The target is silicatein from the sponge Petrosia ficiformis: LPETVDWRTGGAVTHVKDQLRCGCSYAFAAVGALEGAAALARGRTASLSEQNVLDCSVPYGNHGCSCEDVNNAFMYVIDNGGLDTTSSYPYVSRQYYCKFKSSGVGATATGIVTISSGDESSLESALATAGPVAVYIDASHSSFQFYKYGVLNVPNCSRSKLSHAMILIGYGTTSSKKYWLLKNSWGPNWGISGYIKMSRGMSNQCGIATYASFPTL

The starting design is a 68-residue minibinder: MKLSKEKIEKFKKEFIKEKGSDYFAPQNALHGFYVVSMFFLEKIKEIGIETTEEEFQKFFVEKKKEIF

Folding the sequences together gives this model.
Amino acid sequence: LPETVDWRTGGAVTHVKDQLRCGCSYAFAAVGALEGAAALARGRTASLSEQNVLDCSVPYGNHGCSCEDVNNAFMYVIDNGGLDTTSSYPYVSRQYYCKFKSSGVGATATGIVTISSGDESSLESALATAGPVAVYIDASHSSFQFYKYGVLNVPNCSRSKLSHAMILIGYGTTSSKKYWLLKNSWGPNWGISGYIKMSRGMSNQCGIATYASFPTL
Amino acid sequence: MKLSKEKIEKFKKEFIKEKGSDYFAPQNALHGFYVVSMFFLEKIKEIGIETTEEEFQKFFVEKKKEIF
């Protein structure tokens, strides 16, 4: 495996988005993983619609702006035959009725791959070979919420009480600290231009490998 | 740093007027904490209170229950 991975090159990662007033990080994580998979298959992809997930995945167990599950979002995309682009189905940060249009589809999916819970080695391999991975973390500590730079290390972070979904897009080492590189959905002014480096190889810190998945096209 | 209860409520009302109340809902607690904190910091600067980043963050964590 490479020593460093960063999928932001070659169109695999779209610009940093902002969920705004809606508690739907699952939608942003799922869409980001799908954008990555689509870009690897085609060399680039358009921004895909989190609003489409938000409005249309309720029958799959999601609750709009009241959270739920990345994998439920993937099941919607698979079952529905695709997900609309952002331009076809813009983000409005509030749940509405489903307005999916087959003419607006930007990507499809056929399956879901899940990572063995807590297995950071399998997570590293999946990220390096398959592209961006949707993950959950314990983001409940103020050091995450106020993060600005460096490699975040939260020794007392929960490995099982996960509170926020994000898109894992890379890994590496800086100043002898191993990190995971993640894309957040809180706009480009948070963290390092909307990104965070979190401790890697520290016994699944913050649960980053606990509930990780990505779609297959 | 210190900010009166009246000022805290004033800033909260101004936030809601500009950005809505959804950031205070439990399902938005994480993102809401960040967004409201940035708004408060800007308002504190507007009224002439000088603070370090560390002092502000400590204040905001201490006042989380009152604000949210």
């Amino acid at each position: 495996l490479p020593e460093t991975v960063d999928w932001r090159t070659g169109g695999a990662v779209t610009h940093v988005k902002d969920q705004l007033r809606c508690g739907c990080s699952y939608a942003f994580a799922a869409v980001g993983a799908l954008e990555g998979a689509a870009a690897l298959a085609r060399g680039r992809t358009a921004s895909l619609s989190e609003q489409n997930v938000l409005d249309c995945s309720v029958p799959y167990g999601n609750h709009g702006c009241s959270c739920e599950d990345v994998n439920n979002a993937f099941m919607y995309v698979i079952d529905n035959g695709g997900l609309d682009t952002t331009s076809s189905y813009p983000y409005v940060s509030r749940q509405y009725y489903c307005k999916f249009k087959s003419s607006g589809v930007g990507a499809t999916a056929t399956g879901i791959v899940t990572i063995s819970s807590g297995d950071e080695s399998s997570l590293e391999s999946a990220l390096a070979t398959a592209g961006p991975v949707a993950v959950y973390i314990d983001a409940s500590h103020s050091s995450f919420q106020f993060y600005k730079y460096g490699v975040l290390n939260v020794p007392n972070c929960s490995r099982s009480k996960l509170s926020h979904a994000m898109i894992l897009i890379g890994y590496g080492t800086t100043s002898s600290k191993k990190y995971w590189l993640l894309k957040n959905s809180w706009g480009p002014n948070w963290g390092i231009s909307g990104y965070i480096k979190m401790s890697r190889g520290m016994s699944n810190q913050c649960g980053i490998a606990t509930y990780a998945s990505f779609p297959t096209l | 740093m210190k900010l009166s209860k009246e000022k805290i409520e004033k800033f909260k009302k101004e936030f809601i007027k500009e950005k809505g109340s959804d950031y205070f809902a439990p399902q938005n607690a994480l993102h809401g904490f960040y967004v409201v904190s940035m708004f408060f910091l800007e308002k504190i600067k507007e009224i002439g209170i000088e603070t370090t980043e560390e002092e502000f963050q400590k204040f905001f964590v201490e006042k989380k229950k009152e604000i949210f």

A binder loop lies against the target's Leu20, Arg21, Gly23 and Ser66. The binder's second helix reaches the target's Trp186, Trp190, Gln145 and Phe146, and its third helix meets Phe146 and Lys148. All structures and outcomes here come from a structure prediction model rather than measurement, so real binding may differ.

## Tyr34Phe and Glu53Val

The binder's Tyr34, in helix 2, rests on target Trp186 and Trp190, while its Glu53, in helix 3, forms a salt bridge with target Lys148. What happens without the hydroxyl and the charge?

Prediction: The mutant ranks far worse and is dropped. It cannot be placed confidently on the target, so no contacts reveal which mutation is responsible.

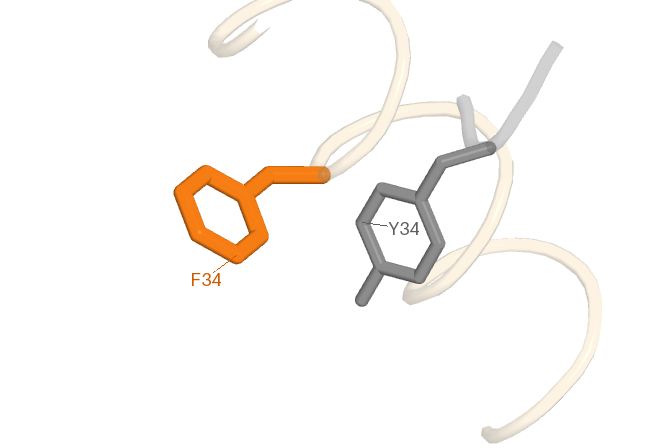
Tyr34Phe with the old binder overlaid on the new pose, old side chain gray and new orange; target residues, blue in other close-ups, are too distant to draw. In every panel, a dashed line is a polar contact in that particular model; the text goes by what most predictions agree on, which may be fewer bonds.

## Met38Gln

The binder's Met38, in helix 2, has no steady contact with the target. Does a polar glutamine matter here?

Prediction: Computed binding goes up, making this the running best. Gln38 makes no steady contact either, but binder Phe60 now meets target Phe146, suggesting an indirect effect on how the helices settle.

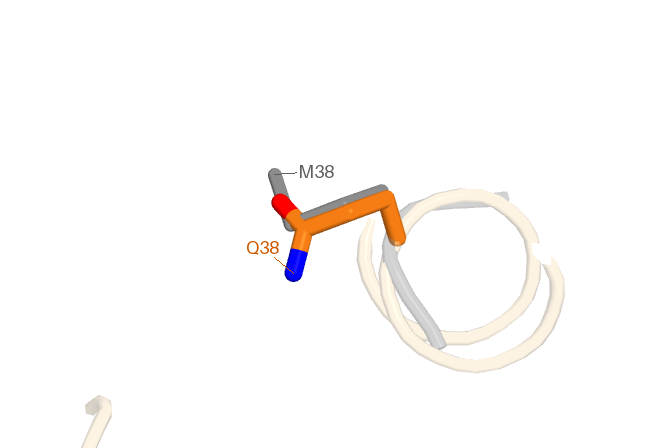
Met38Gln, with no target residue near enough to draw.

## Phe33Gly and Phe60Met

Binder Phe33, in helix 2, lies against target Gln145 and Phe146, and binder Phe60, in helix 3, also touches Phe146. What if both rings go?

Prediction: This pair is predicted to weaken binding and is discarded. Met60 still reaches Phe146, but Gly33 only grazes Gln145. Lost packing and glycine's poor helix propensity are plausible causes, though neither mutation is tested alone.

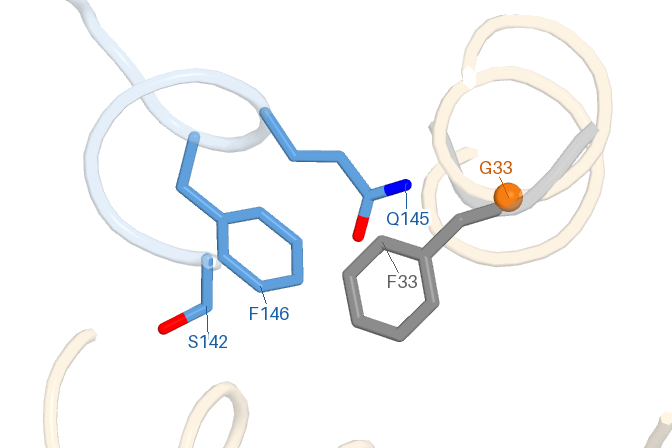
Phe33Gly beside target Ser142, Gln145 and Phe146.

## Leu30Trp and Phe33Thr

In helix 2, binder Leu30 touches target Ala139, Ser140, Ser163 and Trp186, and binder Phe33 covers target Gln145 and Phe146. What comes of enlarging the first and shrinking the second?

Prediction: The mutant ranks about the same, so the running best stands. Trp30 adds contact with Gln145 and a hydrogen bond to Ser163, and Thr33 keeps the ring's partners. Gains and losses may cancel.

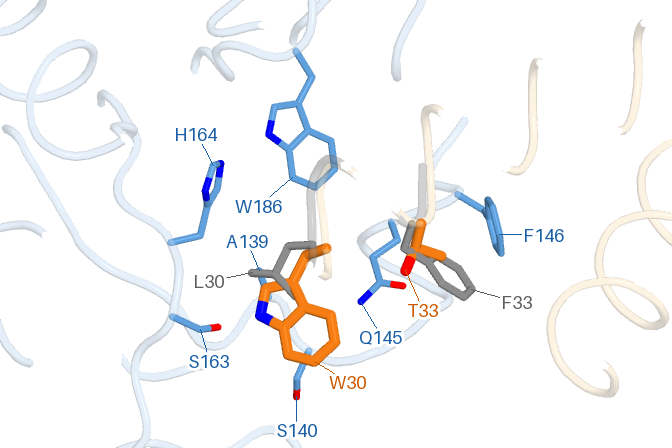
Leu30Trp and Phe33Thr among target Ala139, Gln145, Phe146, Ser163 and Trp186.

## His31Lys and Gln57Lys

Binder His31, in helix 2, nestles against target Gln19, Leu20 and Trp186 and hydrogen-bonds to Leu20's backbone. Binder Gln57, in helix 3, touches target Phe146. How do lysines fare in their place?

Prediction: They are expected to reduce affinity, and neither is kept. Lys31 retains the backbone bond and gains a salt bridge to target Asp18 but leaves Gln19, while Lys57 stays on Phe146. Perhaps a flexible chain fills the space less well than histidine's flat ring.

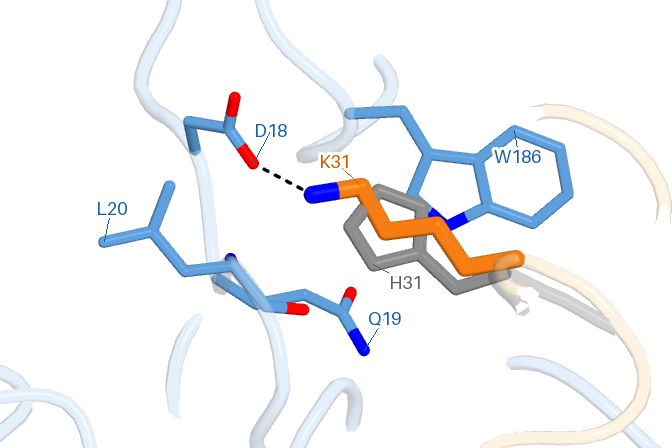
His31Lys with target Asp18, Gln19, Leu20 and Trp186.

## Ala25Lys and Tyr34Trp

Ala25, in the binder's loop, has no steady target contact, and binder Tyr34 sits on target Trp186 and Trp190. What do a lysine and a larger ring bring?

Prediction: The mutant is predicted to bind better, and both mutations join the running best. Trp34 keeps both tryptophans as partners and also reaches target Asn189. Since Lys25 makes no lasting contact, the broader ring is the likelier contributor, but the pair leaves that unproven.

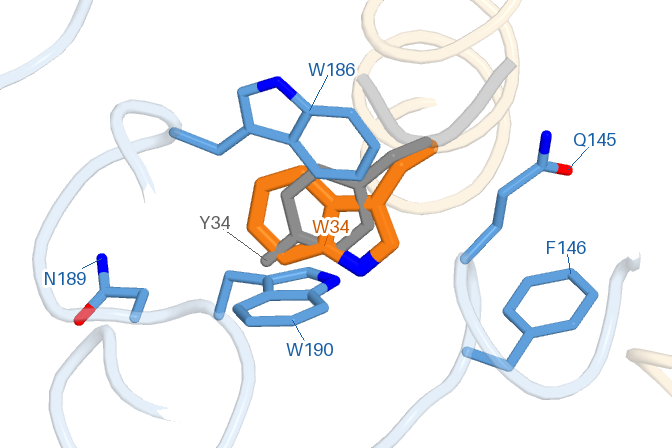
Tyr34Trp near target Trp186, Asn189 and Trp190.

## Gln57Arg

Binder Gln57 leans on target Phe146. How does a longer, positively charged arginine compare?

Prediction: It ranks slightly worse and is set aside. Arg57 keeps the contact and hydrogen-bonds to Phe146's backbone, but its charge lands near target Lys148. Repulsion may outweigh the new bond.

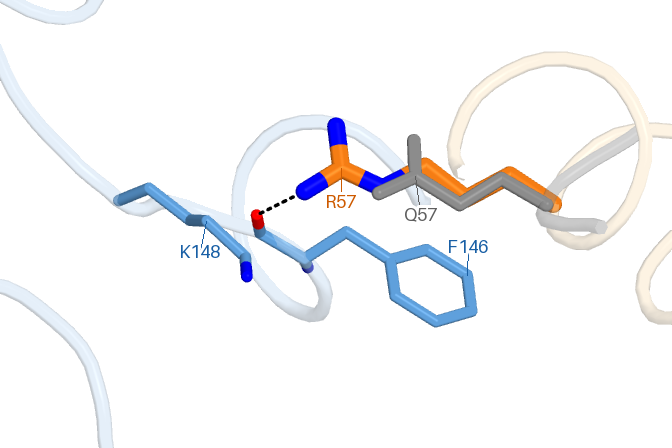
Gln57Arg beside target Phe146 and Lys148.

## Gln57Lys and Val61Asn

In helix 3, binder Gln57 touches target Phe146, and binder Val61 just brushes target Ser142 and Phe146. What if they become lysine and asparagine?

Prediction: Computed binding hardly moves, and the running best stays. Asn61 hydrogen-bonds to Ser142 and Lys57 remains on Phe146, while binder Trp34 leaves target Trp186. Lys57 seems tolerable, which points to His31Lys in the earlier lysine pair, unless Asn61 compensates here.

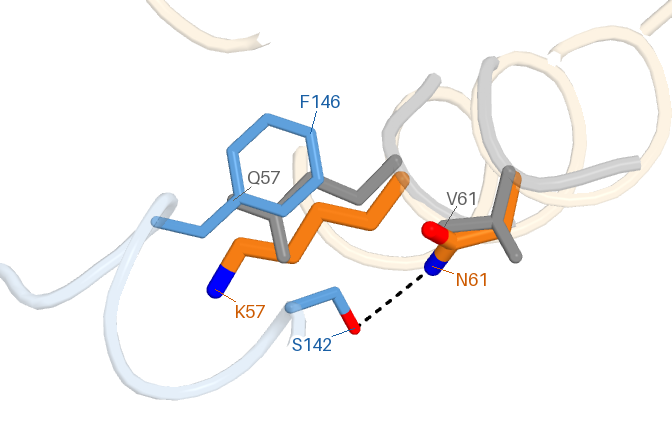
Val61Asn and Gln57Lys with target Ser142 and Phe146.

## Asp22Tyr

Asp22, in the binder's loop, lies against target Arg21 and forms a salt bridge with it. What does an aromatic ring do there?

Prediction: Computed binding goes down, so Asp22 stays. Tyr22 still touches Arg21, but the salt bridge is gone, suggesting that the charge matters beyond simple contact.

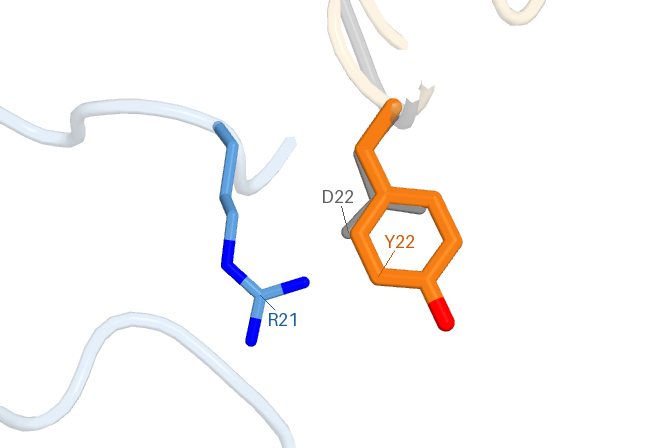
Asp22Tyr next to target Arg21.

## Asn28Leu and His31Ile

The binder's loop residue Asn28 hydrogen-bonds to the target backbone at Arg21 and Gly23. Binder His31 does so at Leu20 and also touches target Trp186. How do hydrophobic replacements fare?

Prediction: This mutant ranks far worse and is dropped, with no reliable placement on the target. Neither new side chain can form hydrogen bonds, so lost backbone anchoring is a reasonable guess, though each mutation's share is unknown.

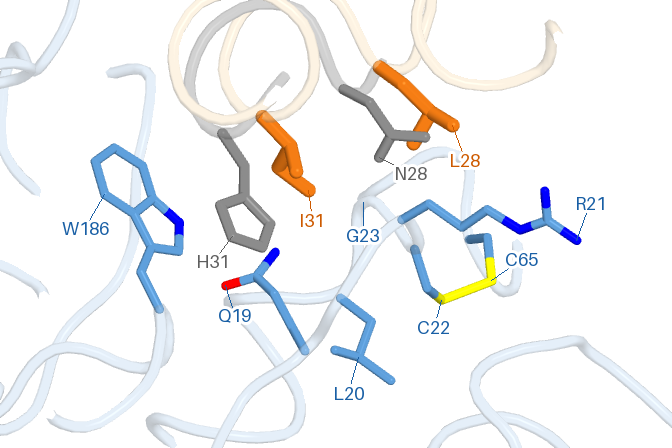
His31Ile and Asn28Leu with target Gln19 through Gly23, Cys65 and Trp186.

## Gln57Tyr

Binder Gln57 neighbors the ring of target Phe146. What if it carries a ring of its own?

Prediction: Tyrosine is predicted to bind worse and is not kept. Tyr57 touches Phe146, as binder Trp34 and Val61 now do, while Trp34 leaves target Trp186 and binder Glu53 sits less snugly on target Lys148. The same losses accompany the neutral Gln57Lys and Val61Asn pair, so the contacts do not explain the drop.

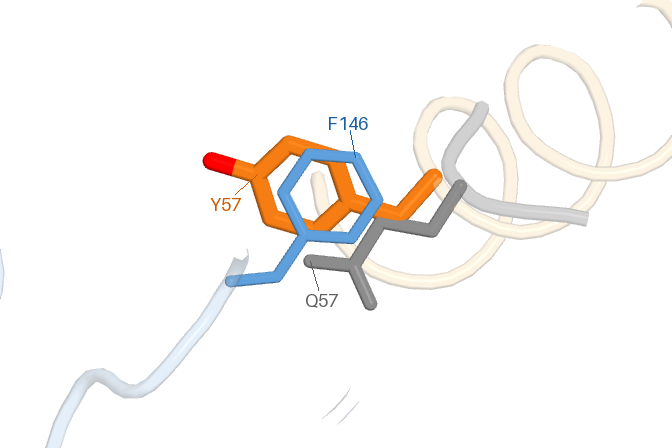
Gln57Tyr beside target Phe146.

## Gln27Tyr and Glu53Gln

Gln27, in the binder's loop, touches target Ser66, and binder Glu53 pairs with target Lys148. What follows from adding a ring and neutralizing the acid?

Prediction: Expected affinity falls, leaving the running best unchanged. Tyr27 extends to target Cys67, and Gln53 holds Lys148 by a hydrogen bond instead of a salt bridge. The loop's contacts also shift, breaking binder Asp22's salt bridge to target Arg21. The lost charge pairing may be the cost.

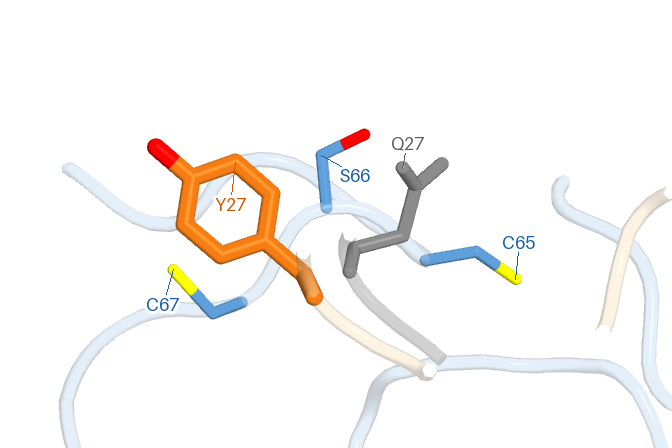
Gln27Tyr near target Cys65, Ser66 and Cys67.

## Leu30Asp

Binder Leu30 sits against target Ala139, Ser163 and Trp186. How does a small acid do in this spot?

Prediction: The mutation is predicted to strengthen binding and enters the running best. Asp30 still touches Ala139 and Trp186, and now hydrogen-bonds to target Gln145 and Ser163. A compact side chain that satisfies these polar neighbors seems to suit the site, whereas bulky Trp30, paired with Thr33, brings no net gain.

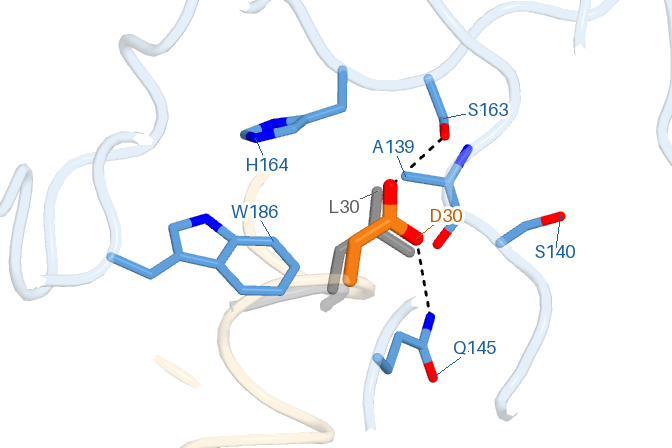
Leu30Asp among target Ala139, Gln145, Ser163 and Trp186.

## Lys25Ala and Trp34Phe

Binder Lys25 still has no steady partner, and binder Trp34 now spans target Gln145, Phe146, Asn189 and Trp190. What if alanine returns and the ring shrinks?

Prediction: The ranking is about level, so Lys25 and Trp34 remain. Ala25 makes no steady contact, and Phe34 settles on target Trp186 and Trp190. Phenylalanine's acceptance here casts suspicion on Glu53Val in the first mutant, although the surrounding sequence differs.

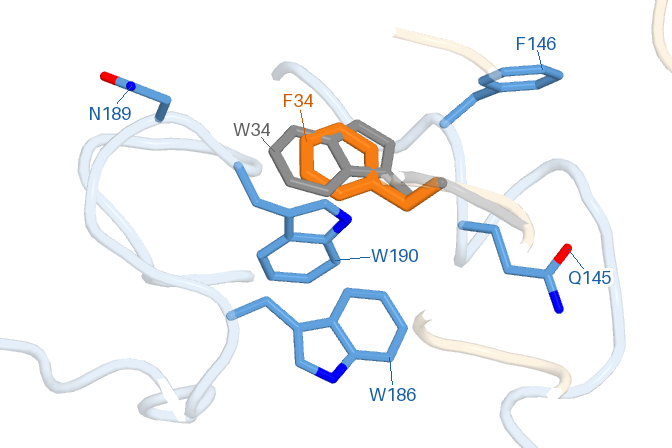
Trp34Phe with target Gln145, Phe146, Trp186, Asn189 and Trp190.

## What this target wants

The best design carries Ala25Lys, Leu30Asp, Tyr34Trp and Met38Gln, has a confidently predicted interface, and ranks far better than the start: MKLSKEKIEKFKKEFIKEKGSDYFKPQNADHGFWVVSQFFLEKIKEIGIETTEEEFQKFFVEKKKEIF

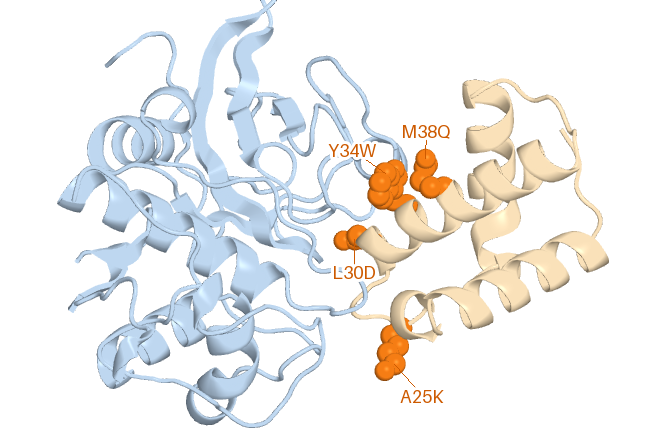
The final complex, with the target pale blue, the binder pale orange and the mutated side chains as orange spheres.

The predictions favor a binder with well-placed polar groups: acids at 22 and 53 facing target Arg21 and Lys148, Asn28 and His31 bonding to the target's loop backbone, and Asp30 reaching target Gln145 and Ser163. They also favor an aromatic ring at binder position 34 against target Trp190, and side chains at 33 and 60 large enough to meet target Phe146. On the binder, glutamine helps at 38 without steady target contact, and nothing tried beats it at 57.

The modelled outcomes argue against removing those acids, making binder positions 28 and 31 both hydrophobic, pairing glycine at 33 with methionine at 60, or putting tyrosine or, more mildly, arginine at 57.